# Minibinder substitutions against a pyridoxamine 5'-phosphate oxidase domain protein

The target is a pyridoxamine 5'-phosphate oxidase putative domain-containing protein from unclassified Ignavibacteria.

Target sequence: MLKYVKQIRELDLIEKELNYIDAGLLAFSSEEEEKIIHLPSTFLYHDKNIYLFIFSEEILEKVVFGAPARFTTLRTDKHKRNKKDTEHKYEFFSVSVKGSVKKVDDPKTFDEVKKKYLDKYTSNSSDEENTLSMDNLIIIDSEEIQALEEKGG

Starting binder sequence: GLELLEKQLEELLEEYDARPEANELDFLIQMIRIVFIASDYIEEHGVKRPVKMQKLIEEANIRGQRILDRKNQ

Structure prediction before any mutation:
């Protein structure tokens, strides 16, 4: 059976994937070097947007608010992920979210995101949880979501 | 599992910082390897990625970007 790639357009499938997957690759422009920085990162998908905590001040200083960014997830079929009633074996499932980088200024939004982030990821201490601050939270304000699936094999 | 991978990331950073130019290629390879193994473990065992691991990945990313920038000049 030949492998082929198709676009997935069903938003519910895309959102399920973004809620499931552990991490992705953030790509954003850096003013300092006119270069695109690539960062493997945790994230939260919330209200159609991608929220990321950036812990390093050196990386955070390079973020250009208002500039384009892209967040991409990739899941490969390592364990026969078709255990449910689906008929397909996925070779990969990839989601790409393109948008503009924005800052979170609303404390209510920050509190909601932090709570969900700590439900998704684990922390070893209160000190570590306190490093999740509004100052180091960025949003990709989603403008376009594309998903691709490779089938066959 | 993940605690061991965090320790490996910490040791990788410490070794690189002690002798930055001696093992640039090894640092890049091992950083990428650890990230992949962690993602595989998380998916296979349904566990949560620690915040500390992401902090370590960011520190490794800074060093990796510096290595690549020097080689492209």
């Amino acid at each position: 059976m030949l492998k082929y790639v198709k676009q997935i357009r069903e938003l519910d499938l895309i959102e399920k994937e973004l809620n499931y997957i552990d991490a992705g690759l953030l790509a954003f422009s850096s003013e300092e070097e006119e270069k695109i920085i690539h960062l493997p990162s945790t994230f939260l998908y919330h209200d159609k947007n991608i929220y990321l905590f950036i812990f390093s001040e050196e990386i955070l200083e390079k973020v250009v608010f208002g500039a384009p960014a892209r967040f991409t997830t990739l899941r490969t079929d390592k364990h026969k992920r078709n255990k449910k009633d689906t008929e397909h074996k996925y070779e990969f499932f990839s989601v790409s979210v393109k948008g503009s980088v924005k800052k979170v200024d609303d404390p209510k939004t920050f509190d909601e995101v932090k709570k969900k982030y700590l439900d998704k990821y684990t922390s070893n201490s209160s000190d570590e949880e306190n490093t999740l601050s509004m100052d180091n939270l960025i949003i990709i304000d989603s403008e376009e979501i594309q998903a691709l699936e490779e089938k066959g094999g | 599992g993940l605690e061991l991978l965090e320790k490996q990331l910490e040791e990788l950073l410490e070794e690189y910082d002690a002798r930055p130019e001696a093992n640039e290629l090894d640092f890049l390879i091992q950083m990428i390897r650890i990230v992949f193994i962690a993602s595989d473990y998380i998916e296979e065992h349904g566990v949560k990625r620690p915040v500390k691991m992401q902090k370590l990945i960011e520190e490794a990313n800074i060093r990796g970007q510096r290595i690549l920038d020097r080689k492209n000049q």

All structures and outcomes here come from computation, and none has been measured in an experiment.

## The binder's loop and its flanking helices

The first mutant combines R49F, in the loop between binder helices 2 and 3, with Q54Y, in helix 3. It comes out far behind in the prediction, so the starting design remains the template, meaning the best design so far, from which each mutant is made and against which it is judged.

In the template, binder R49 forms a salt bridge with target D22, lies against target T42 and Y121, and shares a backbone hydrogen bond with target T122. Binder Q54 hydrogen bonds to the backbone of target P40 and T42. The mutant cannot be placed reliably on the target. Lost charge and the bulk of the aromatic rings are both plausible causes, but their effects cannot be separated here.

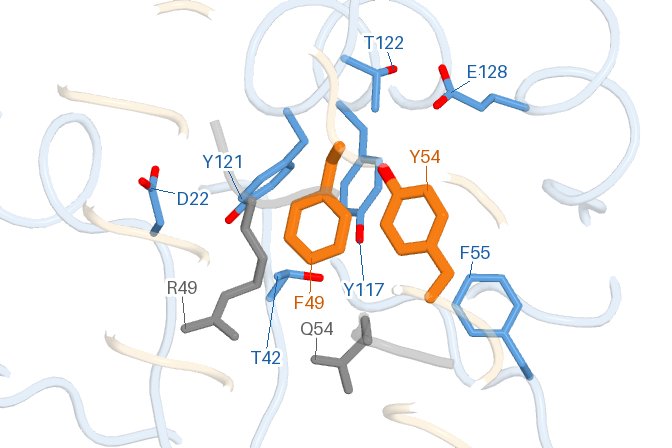
Binder R49F and Q54Y near target D22, T42, F55 and Y121, with old side chains in gray, new ones in orange and target residues in blue. The close-ups each come from a single predicted structure, whose polar contacts are dashed; a bond that most other predictions lack is treated as absent in the text.

Pairing K48N in the loop with E58I in helix 3 also leaves the binder far behind the template. Binder K48 normally hydrogen bonds to the backbone of target D119 and rests on target K120 and Y121. Binder E58 sits among target L39, I54 and I59 while hydrogen bonding to the backbone of target F55 and S56. No dependable complex emerges for the mutant. Isoleucine might seem suited to those hydrophobic neighbors, but its side chain cannot accept hydrogen bonds, which may account for part of the loss.

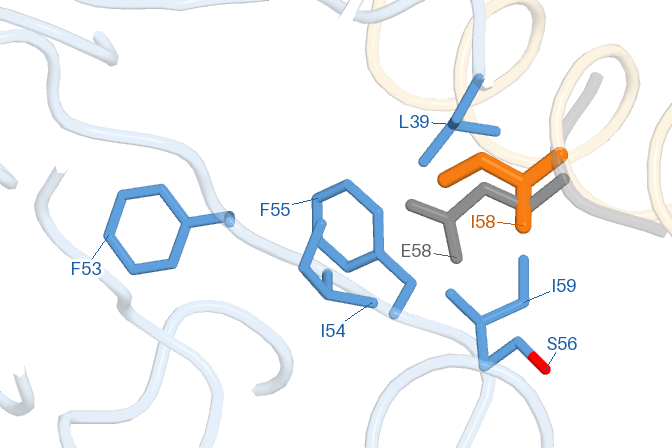
Binder E58I, overlaid on the template's pose, with target L39, I54, F55, S56 and I59.

D40E and E44D, both in binder helix 2, together come out about level with the template and are not kept. Binder D40 has a salt bridge to target K78, whereas the longer E40 only lies against that lysine. Binder position 44, previously without a lasting contact, takes over the salt bridge as an aspartate. The charge pairing moves along the helix, which probably explains why so little changes.

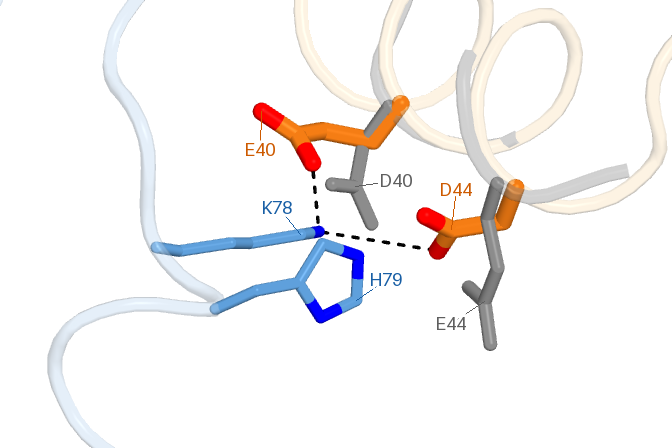
Binder D40E and E44D beside target K78 and H79.

The loop substitution R49K, made alone, puts the mutant far behind in the prediction. Lysine retains the positive charge that binder R49 offers to target D22, yet the binder's position becomes uncertain. Charge alone therefore seems insufficient to hold this template's loop arrangement, which may rely on arginine's broad, flat guanidinium group fitting among target D22, T42 and Y121.

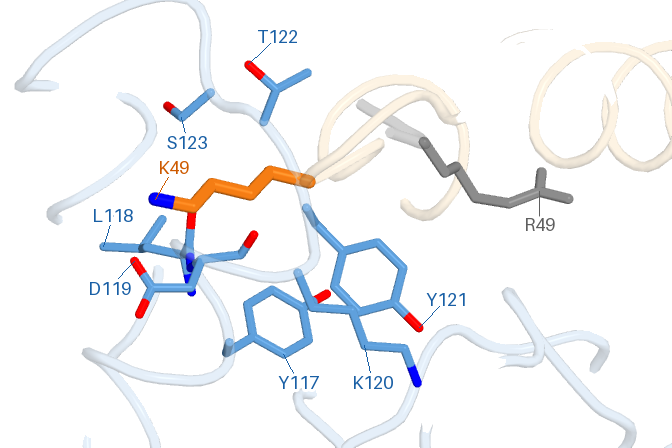
Binder R49K, overlaid on the template's pose, along target Y117 to S123.

With Q54N in helix 3, the binder again falls far behind. Binder Q54 reaches the backbone of target P40 and T42 while fitting against target S41 and F55, and the asparagine mutant has no well-defined placement. Since the amide is retained and the side chain is just one methylene shorter, reach and geometry are the likely problem. Backbone partners have little freedom to move toward a shorter side chain.

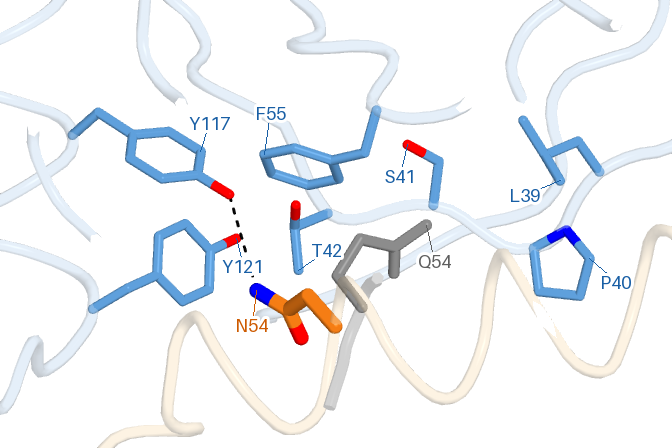
Binder Q54N with target P40, S41, T42 and F55.

K48L, in the loop, comes out behind the template. Leucine could in principle replace the aliphatic part of binder K48 against target K120 and Y121, but its side chain cannot donate a hydrogen bond to the backbone of target D119. That loss is a possible cause, although the modelled complex is too uncertain to show where the leucine goes.

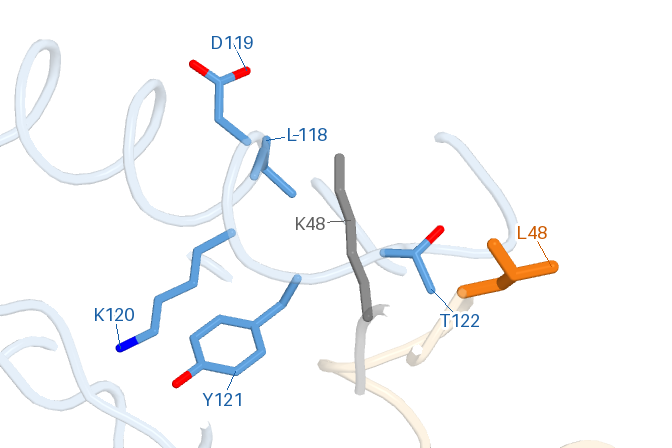
Binder K48L, overlaid on the template's pose, near target D119, K120 and Y121.

The helix 2 mutant E44L also lands behind in the prediction. Binder E44 has no persistent partner on the target, while L44 touches target H79, so the contacts do not explain the result. An added contact does not necessarily make a better design.

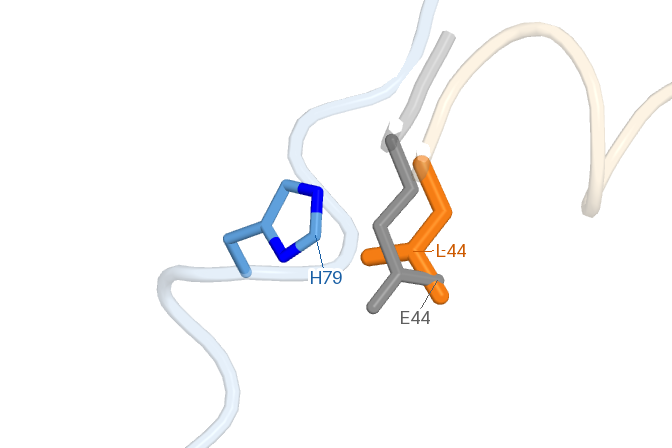
Binder E44L next to target H79.

Back in the loop, R49Y comes out far behind, and the starting design is still the template. Tyrosine cannot reproduce the salt bridge from binder R49 to target D22, and the mutant finds no convincing position on the target. In this background, an aromatic ring appears no more able than lysine to stand in for arginine.

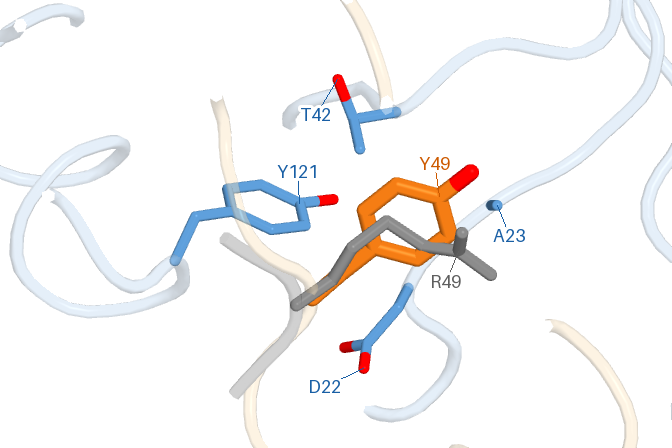
Binder R49Y with target D22, A23, T42 and Y121.

## The helical body and the loop

L28I, in binder helix 2, comes out ahead in the prediction and becomes part of the template. Neither the leucine nor the isoleucine holds a consistent contact with the target, so direct interactions offer no explanation. Moving the side chain's branch point nearer the backbone might adjust how the binder's own helices fit together, but this is conjecture.

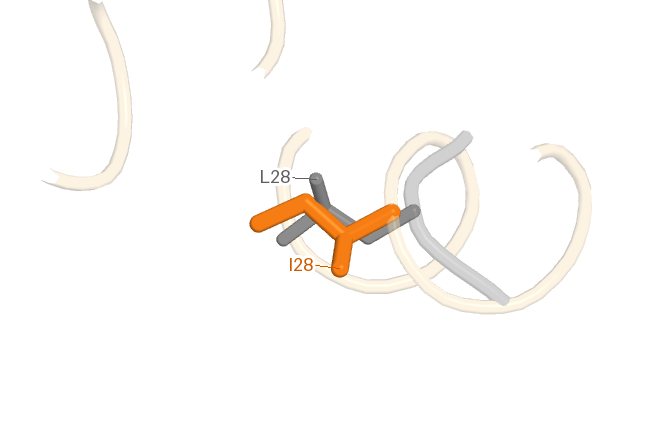
Binder L28I, with no target residue near enough to be drawn.

Combining E58L and N61D in helix 3 drops the mutant far behind the new template. Binder E58 hydrogen bonds to the backbone of target F55 and S56, and binder N61 does so to the backbone of target H38 while touching target L39. The mutant's contacts cannot be read with any confidence. Leucine lacks a polar group, and aspartate lacks asparagine's hydrogen bond donor, so either substitution could break a link to the target's main chain.

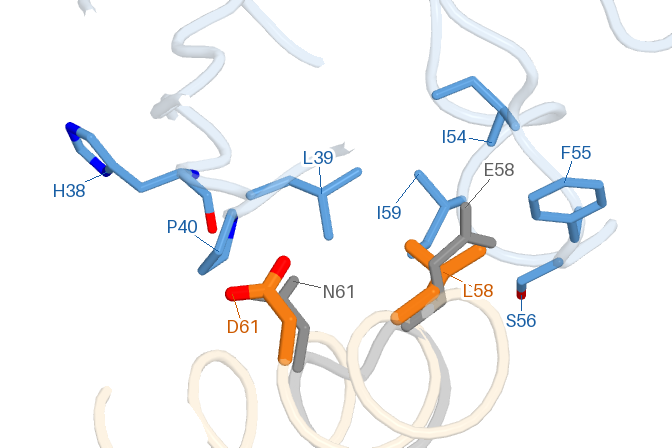
Binder E58L and N61D, overlaid on the template's pose, with target H38, L39, F55 and S56.

The next mutant joins E10N in helix 1 to R49K in the loop. It comes out far ahead in the prediction, and both substitutions are carried forward alongside L28I.

Binder position 10 has no stable target contact before or after, but the binder as a whole shifts. Its K49 now lies against target E128, replacing the arginine's contacts around target D22, and binder K48 gives up its contacts with target D119, K120 and Y121. In exchange, helix 2 gains packing on a target strand: binder I28 meets target H38, and binder M31 and I34 meet target P40.

This added nonpolar packing plausibly outweighs what the loop loses. R49K alone falls far behind on the starting design, so its effect evidently depends on E10N, L28I or both. E10N is not tested alone, and the gain cannot be assigned to either member of the pair.

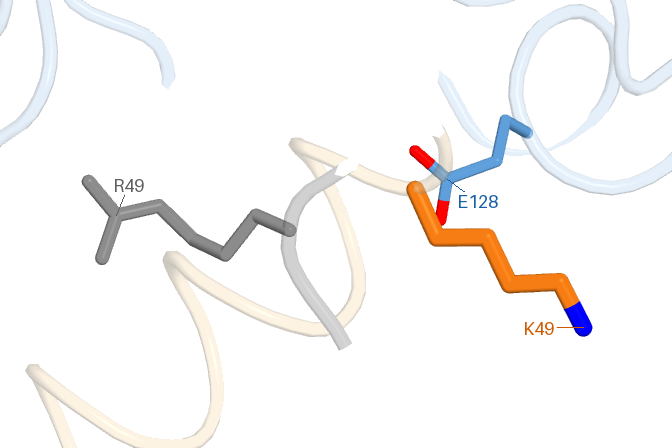
Binder R49K near target E128, with the previous binder overlaid on the new pose.

## Helices 2 and 3 around target H38, P40 and F55

Q54D with N61P, both in helix 3, comes out far behind this template. In the shifted pose, binder Q54 hydrogen bonds to target S41 and T42, including the T42 backbone, and leans on target F55. D54 keeps only the F55 contact. Binder P61 still touches target P40 but lacks the asparagine's hydrogen bond to target H38 and its contact with target L39.

Elsewhere, the backbone of binder K52 loses its hydrogen bond to target E128, while binder M31 reaches target L25 and binder E58 reaches target L39. The new packing apparently cannot make up for the missing hydrogen bonds, and a proline in mid-helix may also distort the backbone.

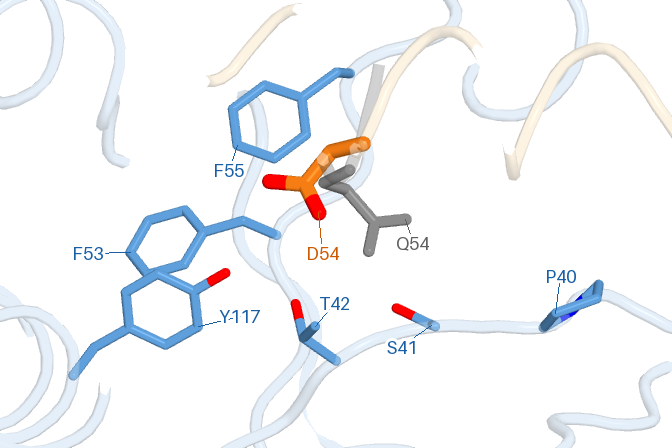
Binder Q54D with target P40, S41, T42 and F55.

A mutant carrying D40T in helix 2 and Q65D in helix 3 ends up far behind as well. The template's D40 now rests against target H79 and hydrogen bonds to it, whereas T40 has no regular partner. Binder position 65 makes no sustained contact as either residue. Binder E43 gains a salt bridge to target K78, but binder I42 parts from target Y121. The lost contacts may be responsible, as may aspartate's low helix propensity at position 65.

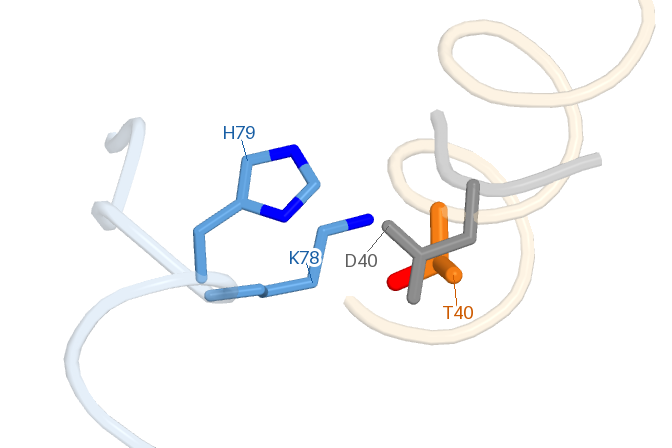
Binder D40T beside target K78 and H79.

The prediction places E24N in helix 2, made together with E58R in helix 3, far behind the template. Binder E24 normally hydrogen bonds to target H38, and binder E58 to the backbone of target F55 and S56. The mutant yields no trustworthy arrangement. Arginine is a bulky donor at a site that appears to call for an acceptor, which would fit the isoleucine and leucine results too. Each of those mutants also carries a second substitution, however, so the role of binder position 58 remains an inference.

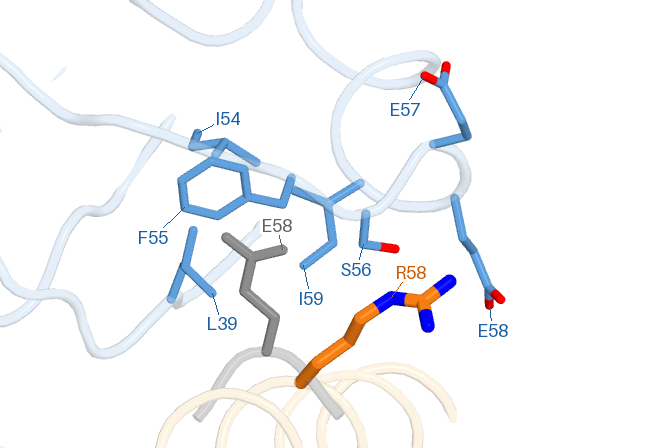
Binder E58R, overlaid on the template's pose, near target L39, I54, F55, S56 and I59.

M31I, a single substitution in helix 2, comes out far behind. Binder M31 contacts target P40, and I31 keeps that contact while adding target L25 and H38, so the contacts alone do not account for the drop. One possibility is that flexible, unbranched methionine adapts to the strand surface, while the β-branched isoleucine crowds it.

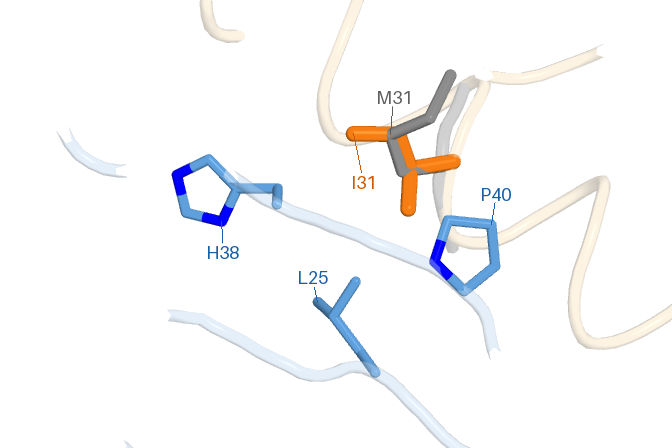
Binder M31I among target L25, H38 and P40.

Trimming a helix 3 side chain with I62A leaves the mutant behind in the prediction, and the template is unchanged. Binder I62 lies against target E58 and I59, which alanine no longer reaches. Other packing also lapses: binder I28 with target H38, binder V35 with target L25, and binder E58 with target S56. Binder M31 picks up target L25 and H38 instead. The isoleucine's bulk thus seems to help seat both helices.

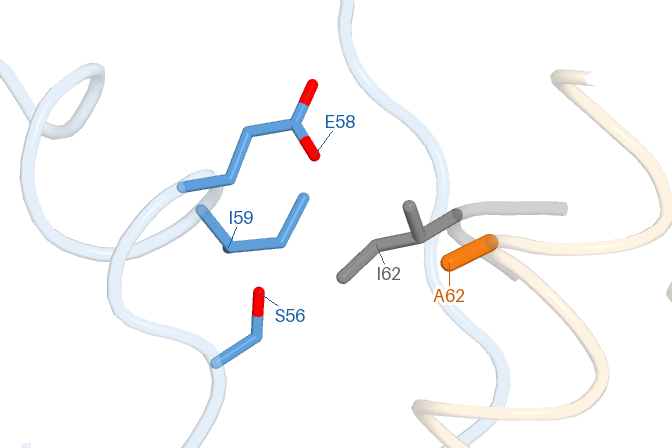
Binder I62A with target S56, E58 and I59.

## The whole interface

The best design carries E10N, L28I and R49K. It comes out far ahead of the starting design, and its interface is predicted with confidence.

Final binder sequence: GLELLEKQLNELLEEYDARPEANELDFIIQMIRIVFIASDYIEEHGVKKPVKMQKLIEEANIRGQRILDRKNQ

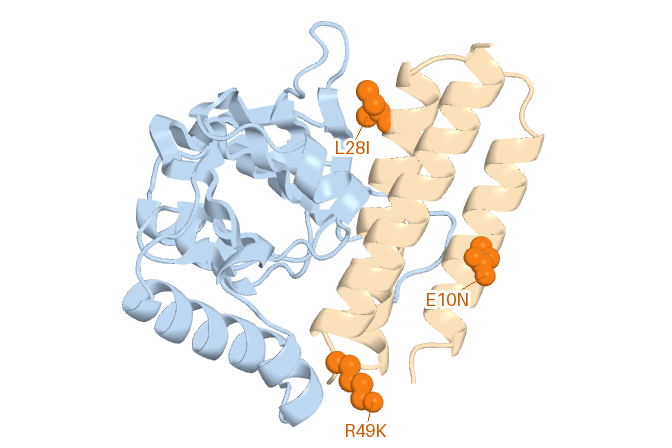
The final complex, with the target in pale blue, the binder in pale orange and the E10N, L28I and R49K side chains as orange spheres.

The predictions favor a binder whose helix 3 presents polar side chains to the target's backbone. The clearest case is glutamine at binder position 54, reaching target S41 and T42, where even asparagine falls far behind. Binder E58, bonded to target F55 and S56, and binder N61, bonded to target H38, also look worth keeping, though their evidence comes from paired substitutions.

Around these hydrogen bonds, the predictions favor nonpolar side chains of particular shapes: isoleucine at binder position 28 by target H38, methionine at 31 on target P40, and a bulky residue such as isoleucine at 62 against target I59. Binder I34, V35, F36, P50 and V51 add further modelled packing but are untested. At binder position 40, an acidic residue appears to suit target K78 and H79.

The loop's preference depends on context. Arginine is favored at binder position 49 in the starting pose, while lysine is accommodated in the shifted pose, together with binder N10 and I28. The predictions argue against aromatic residues at 49, shorter side chains at 54 or 62, and isoleucine at 31. More tentatively, they disfavor hydrophobic or positive residues at 58, and proline or aspartate at 61.